# Editing a nanobody against ribosome-binding factor A

Target, ribosome-binding factor A from Anaerofustis: MGYRIERVNELIKNELSLLIELELNDPRLKEAIISVVRVKATPDLKYAKVYVSVMGENNKKEEIIGVLDKAKGFLRKSIAKVLNTRNTPELIFELDNSLDYAMHIDEVLAGLDIKDDEYDR

Starting nanobody (numbered straight along the chain, without an antibody scheme): EVQLVESGGGLVQPGGSLRLSCTTSTSSVSANIMGWYRQAPGKQRELVASIYSRGRTIYADSMKGRFTISRDNARNTVFLEMNNLTTEDTAVYYCNAIFLFPGGGDADYWGQGTQVTVSS

This is the structural model for those sequences.
Amino acid sequence: MGYRIERVNELIKNELSLLIELELNDPRLKEAIISVVRVKATPDLKYAKVYVSVMGENNKKEEIIGVLDKAKGFLRKSIAKVLNTRNTPELIFELDNSLDYAMHIDEVLAGLDIKDDEYDR
Amino acid sequence: EVQLVESGGGLVQPGGSLRLSCTTSTSSVSANIMGWYRQAPGKQRELVASIYSRGRTIYADSMKGRFTISRDNARNTVFLEMNNLTTEDTAVYYCNAIFLFPGGGDADYWGQGTQVTVSS
């Protein structure tokens, strides 16, 4: 069971990556750097969370998620062709901020070290 | 409203070939995905092949190598070349087209189907 769901997650991730790159024509997607980072489908295949990394400012990131959400019906229909399953999960797009969070933590720690040295010393 | 018009089905002997075609009723918008499904009596409808507007193809495993899908975007037409047919290929073949609209939203359309019968 675990091997099956992991294969489903990888198939969805790969197909979405191709669709975003090659088949979605929205100019906002073409001007952005977008990566599908991870897919986590539920074991019953009713839902799949799709974690997306978008380079840029926060308002751009939310705009890109909105574009993907409006295209989710089309994306789901395309995914159904590669899954070869009776049911195809509904897609839930979420921002993956792990890289931005890691950089933010580094910046906060660097700022704390500088500020802490000023105030303590 | 988009309508799909299929042609090319019929009766053929085992080992024979057929070419199916399907045209959408609109010339102003190309479908993002076009393709073919089939349904044999008593079986579920299954994917045969799909082709995207930029030419990427997907084939069901059992059809790869014998069937070739292609499209003419200027004519909004999709083709399925079926070679080395066997009695297991007997089914109604349905054309499918999926549109992704500007601003989001999608629609898919189905043809009425064309019968393919492979019989010795």

All structures and binding effects here were computed rather than measured, so they may be mistaken.

## Round 1: S50→G

With S50→G in CDR2, the modelled interaction got much weaker. The serine had hydrogen-bonded to the target's K81 and rested against it. Glycine has no side chain to do either, and the nanobody shifted to a different pose in which G50 only grazed target F74. The serine may have helped hold the original orientation, and the starting design remained the running best.

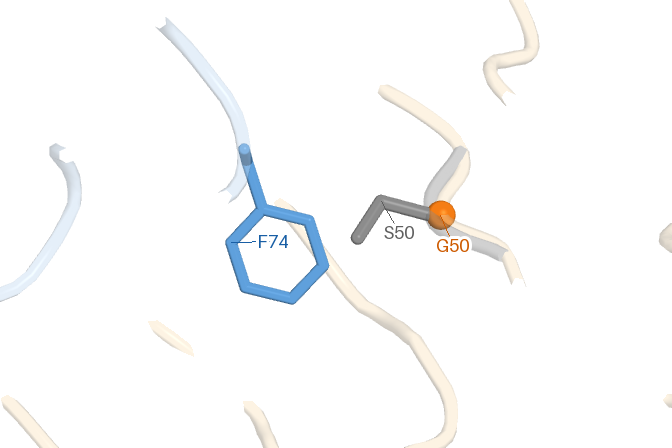
S50→G near target F74, with the old binder laid onto the new pose, the old side chain in gray, the new residue in orange and the target in blue. These views use one predicted model apiece and draw its polar contacts as dashes; a bond that most other predictions lack is treated as absent in the text.

## Round 2: S50→Q

S50→Q made binding far less likely, by the model, and was dropped. Glutamine can also accept a hydrogen bond from lysine, yet no reliable pose emerged. It is considerably longer than serine and may not have fitted beside target K81.

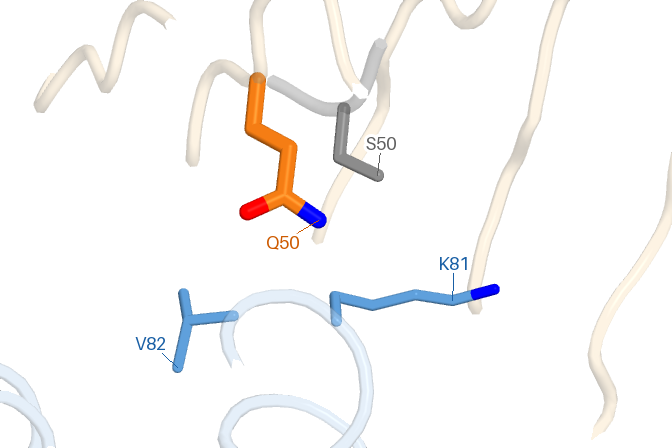
S50→Q with target K81 and V82.

## Round 3: Y52→D

The CDR2 edit Y52→D was predicted to destabilize the complex severely. The tyrosine had lain against target L19 and E23 and hydrogen-bonded to E15 and S78. The variant could not be placed with confidence, but aspartate plausibly removed that broad contact while bringing negative charge close to two target glutamates. Tyrosine stayed.

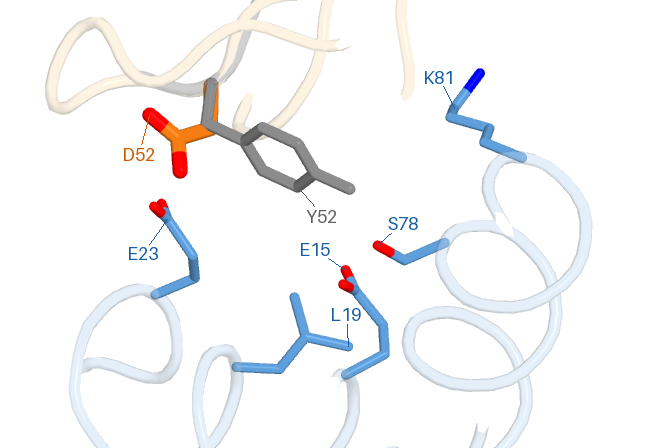
Y52→D laid onto the earlier pose, among target E15, L19, E23, S78 and K81.

## Round 4: V29→I + L100→M + D108→E

The modelled interaction got stronger with V29→I + L100→M + D108→E, and this became the running best. Position 29, in CDR1, had no steady target contact before or after. In CDR3, M100 kept the leucine's contact with target F74 and also reached L24, as a flexible hydrophobic chain might. E108 still lay against target K77 but lacked the aspartate's salt bridge.

In CDR2, R56 gained a salt bridge to target E23, while Y52 lost its hydrogen bond to target S78 and R54 stopped packing against target L22. Because the edits came together, none could be credited alone.

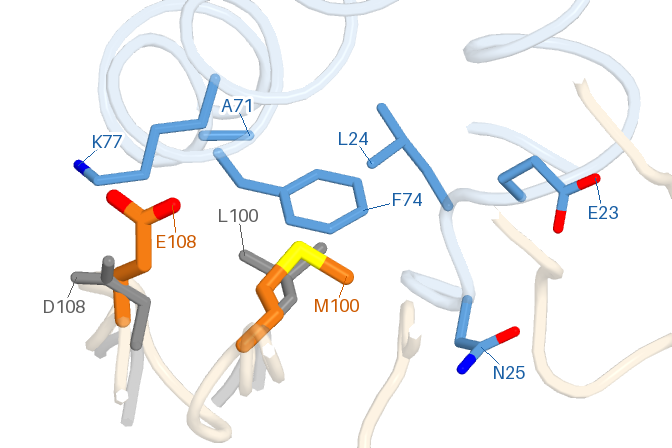
L100→M and D108→E with target E23, L24, N25, A71, F74 and K77.

## Round 5: R54→F

By the model, R54→F in CDR2 left the nanobody less likely to bind, so it was not kept. The arginine had hydrogen-bonded to the backbone of target L22, though it sat near the like charge of target K30. Phenylalanine removed that charge and leaned on L22 and E23, and the binder's N32 and S53 gained hydrogen bonds to E23. However, the S50 bond to target K81 and the R56 bridge to target E23 both disappeared, which may have outweighed the gains.

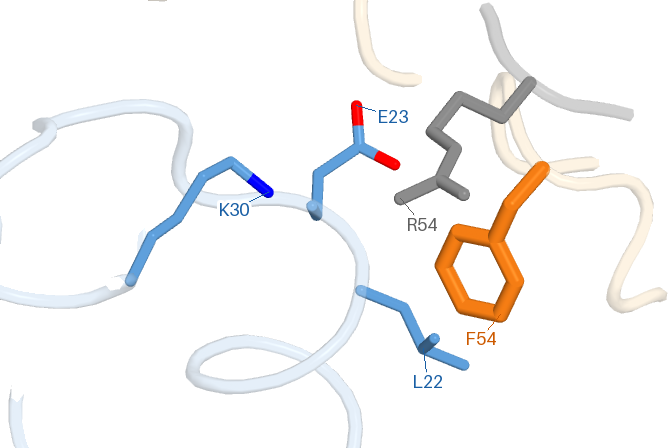
R54→F beside target L22, E23 and K30.

## Round 6: I33→W

Introducing I33→W in CDR1 weakened the modelled interaction. Isoleucine had touched target F74, S78 and K81, whereas the much larger tryptophan touched only K81. The binder's S50 also lost its hold on K81, and I58 came away from target V82. The ring probably crowded this patch, and new contacts, including a salt bridge from E108 to target K81, did not compensate. The running best was unchanged.

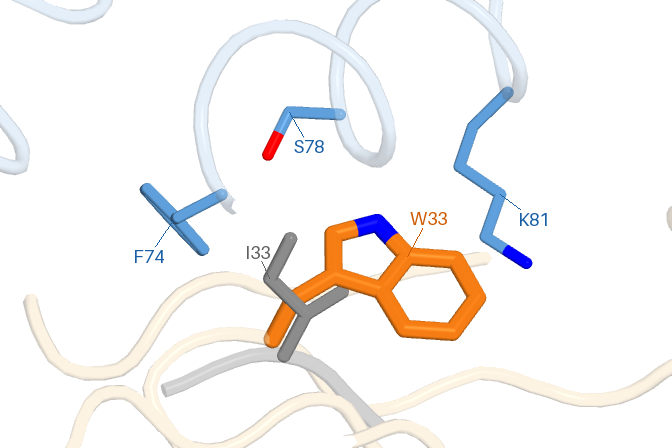
I33→W with target F74, S78 and K81.

## Round 7: Y52→W + R56→H + E108→G

Together, Y52→W + R56→H + E108→G were predicted to destabilize the complex greatly and were discarded. No dependable pose was found. Tryptophan lacks the hydroxyl with which Y52 could bond to target E15. Histidine, short and mostly neutral, is a poor substitute for an arginine bridging target E15 and E23, and glycine has no side chain to lay against target K77. Any or all of these could have been responsible.

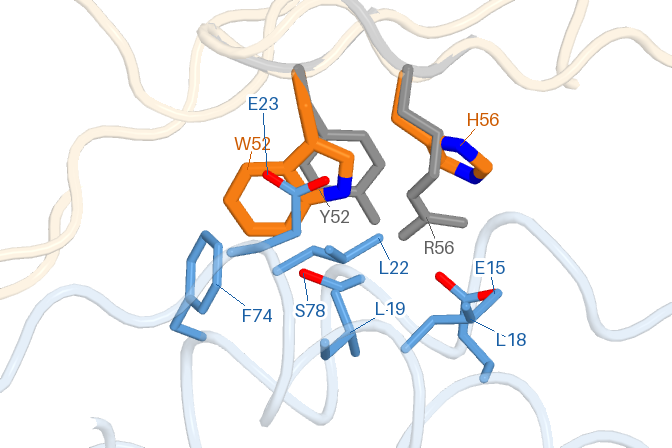
R56→H and Y52→W laid onto the earlier pose, with target E15, L18, L19, L22, E23, F74 and S78.

## Round 8: R56→N

On its own, R56→N in CDR2 made the modelled interaction far weaker. Arginine had formed salt bridges with target E15 and E23 while lying against L18. Asparagine has neither the charge nor the reach, and the variant had no trustworthy pose. This suggested that the acidic patch needed a long, positive partner, and R56 was retained.

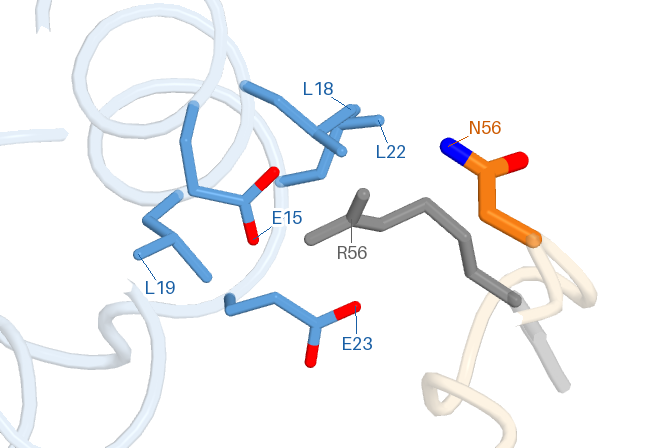
R56→N with target E15, L18, L19, L22 and E23.

## Round 9: S50→E + R54→T + I58→L

Binding became much less likely, by the model, with S50→E + R54→T + I58→L, all in CDR2. The old residues had engaged target K81, the L22 backbone, and K81 and V82, respectively, but the variant's placement was too uncertain to compare contacts. Glutamate at 50 was a reasonable suspect, since the similarly sized glutamine had fared badly alone, although the effects could not be separated. None of these edits was carried forward.

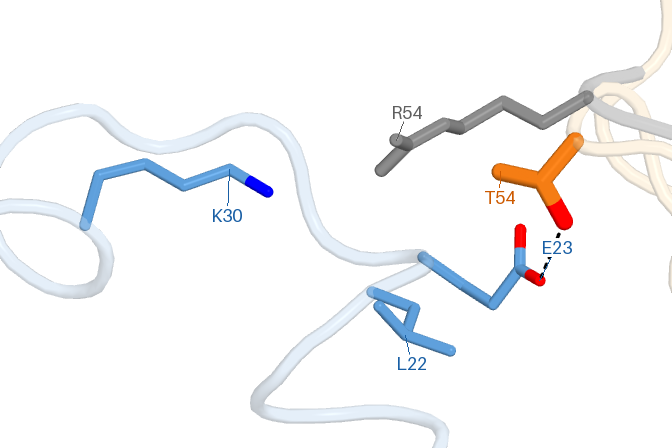
R54→T near target L22, E23 and K30.

## Round 10: N32→T

N32→T in CDR1 left the modelled interaction essentially unchanged. Threonine rested on target F74 as asparagine had, and a new hydrogen bond from the binder's R54 to target N25 brought no clear benefit. Either small polar residue seemed adequate, and the running best kept asparagine.

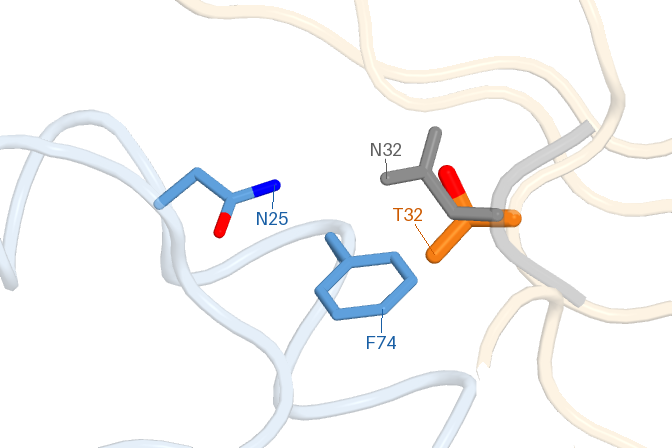
N32→T with target N25 and F74.

## Round 11: S50→D

A large destabilization of the complex was predicted for S50→D, and serine stayed. Aspartate kept the packing against target K81 and replaced the hydrogen bond with a salt bridge, while R54 gained a bond to target N25. These contacts did not explain the result. One possibility is that stripping water from a carboxylate in a tight site cost more than the ion pair returned.

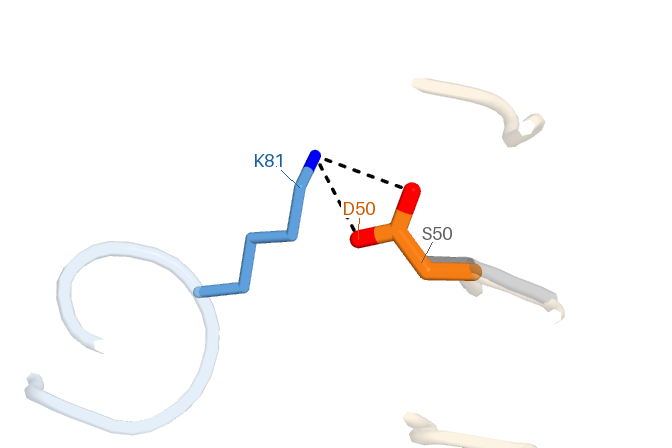
S50→D beside target K81.

## Round 12: R54→S

R54→S was predicted to stabilize the complex and gave a new running best. Serine traded the arginine's bond to the target L22 backbone for one to target E23, and removed the positive charge near target K30. The binder's Y52 also settled against target S78, and D106 against target K77. Phenylalanine had removed the same charge without helping, so serine's small size and hydroxyl probably mattered too.

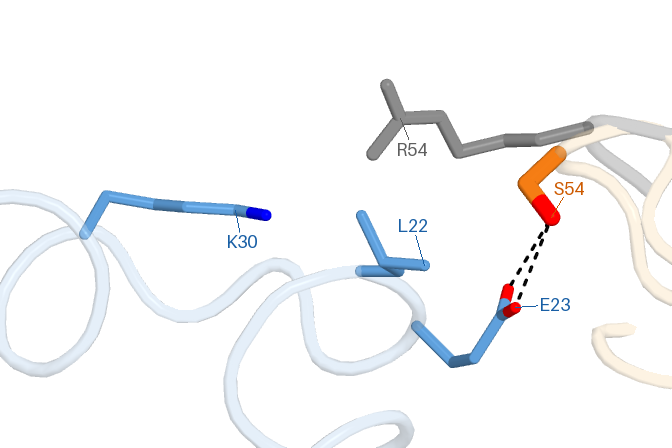
R54→S with target L22, E23 and K30.

## Round 13: I33→V

The nanobody was more likely to bind, by the model, with I33→V, which joined the running best. Valine, one carbon smaller, touched target K81 but no longer F74 or S78. The binder's Y52 now packed against F74 and regained its hydrogen bond to S78, giving up the one to target E15, while D106 lost its packing on target K77.

Tryptophan had also been left touching only K81, but it had cost S50 its bond to that lysine. Valine perhaps made room for Y52 without that disruption.

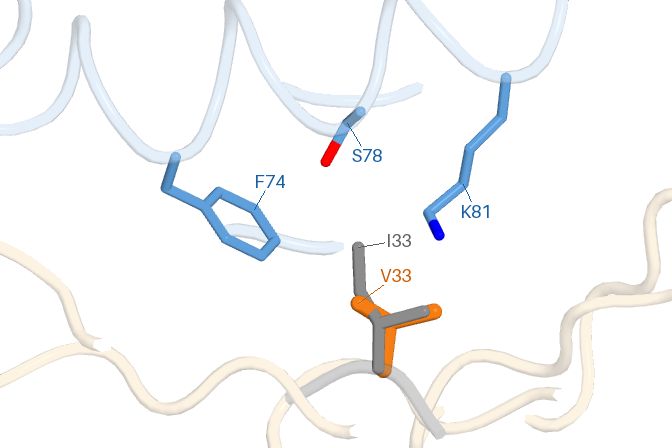
I33→V with target F74, S78 and K81.

## Round 14: I58→S

The modelled interaction got weaker with I58→S in CDR2. Isoleucine had made a hydrophobic contact with target V82, and the small, polar serine found no lasting partner. S50 lost its contacts with target K81 and Y52 its bond to target S78, although the binder's N96 picked up a bond to K81. The isoleucine, which was kept, apparently helped seat its neighbours on this helix.

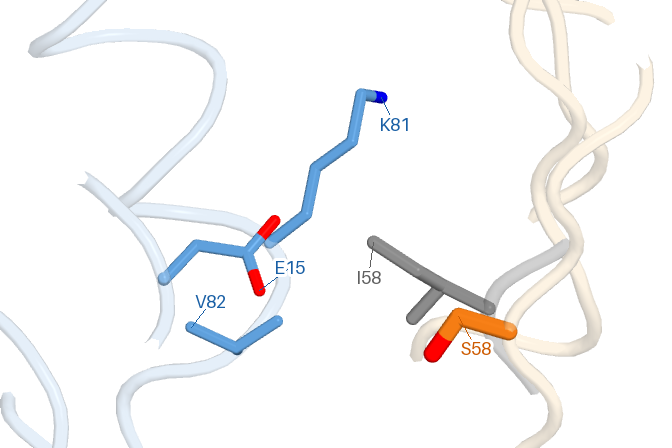
I58→S with target E15, K81 and V82.

## Round 15: D106→E

D106→E in CDR3 made no real difference to predicted binding and was not adopted. Like aspartate, glutamate lay against target G73 and F74 and hydrogen-bonded to the F74 backbone. Its salt bridge to target K77 gave way to simple packing, but the binder's E108 formed a bridge to that lysine instead, which may have evened things out.

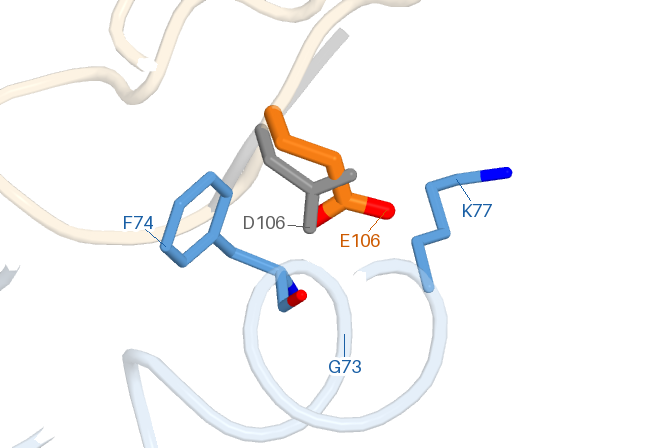
D106→E with target G73, F74 and K77.

## Round 16: I98→F

The model predicted that I98→F in CDR3 would destabilize the complex. Phenylalanine touched target F74 and K77 just as isoleucine had, but further along the loop, G105 lost its backbone bond to target K70, and D106 lost its contact with target G73 and its bond to the F74 backbone. The ring may have pushed the loop off the helix. V33 reaching target F74 and E108 bridging to target K77 were not enough, and isoleucine remained.

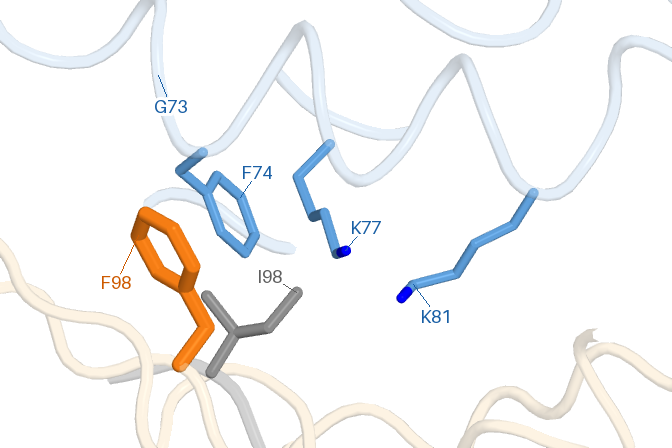
I98→F with target G73, F74, K77 and K81.

## Round 17: S54→I

S54→I in CDR2 made binding less likely, by the model, and was set aside. Isoleucine exchanged serine's hydrogen bond to target E23 for packing against L22 and E23, and Y52 lost its packing on target S78. As with phenylalanine earlier, a hydrophobic side chain seemed a poor match beside this glutamate.

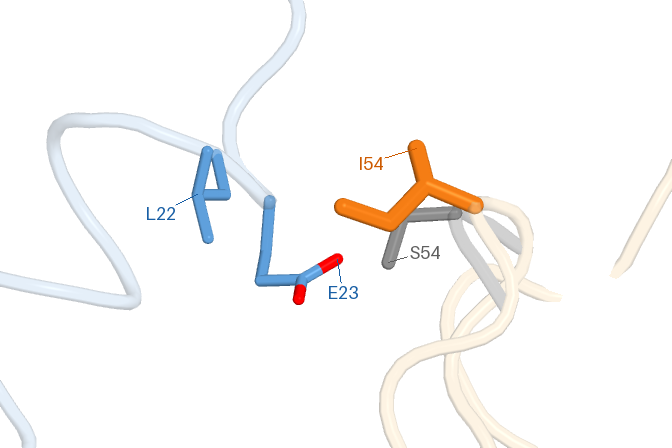
S54→I beside target L22 and E23.

## The final design and what the target wants

The best design overall came from round 13 and carried V29→I + I33→V + R54→S + L100→M + D108→E. Its modelled interaction was much stronger than the starting nanobody's, and its interface was predicted with confidence.

Final sequence: EVQLVESGGGLVQPGGSLRLSCTTSTSSISANVMGWYRQAPGKQRELVASIYSSGRTIYADSMKGRFTISRDNARNTVFLEMNNLTTEDTAVYYCNAIFMFPGGGDAEYWGQGTQVTVSS

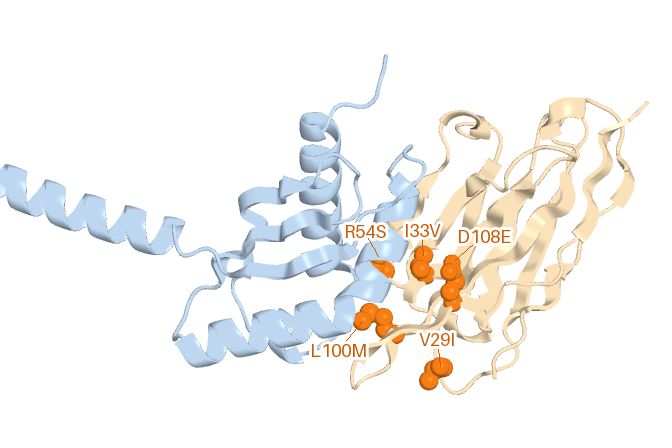
The whole final complex, with the target in pale blue, the binder in pale orange and the side chains that differ from the start as orange spheres.

Around target K81 and V82, the predictions favored a close fit: serine at binder position 50 to hydrogen-bond to the lysine, a small hydrophobic valine at 33, and isoleucine at 58 against V82. The framework's Y37 and L47 also held K81 but were never varied.

Toward target E15 and E23, they favored a long, positive arginine at 56 and a small, polar serine at 54. Tyrosine at 52 spanned the two target helices, touching L19 and E23 on one and F74 and S78 on the other.

Around target F74 and K77, the favored CDR3 had isoleucine at 98, a backbone bond from G105 to target K70, and either acidic residue at 106. M100, against target L24, A71 and F74, and E108, against K77, belonged to the best design, though neither was tested as a lone edit. Position 32 accepted asparagine or threonine.

The predictions argued against large rings at 33 and 98, bulky hydrophobic residues at 54, and short polar or acidic replacements at 52, 56 and 58. They also disfavored every replacement tried for S50, even one that made a salt bridge with the target.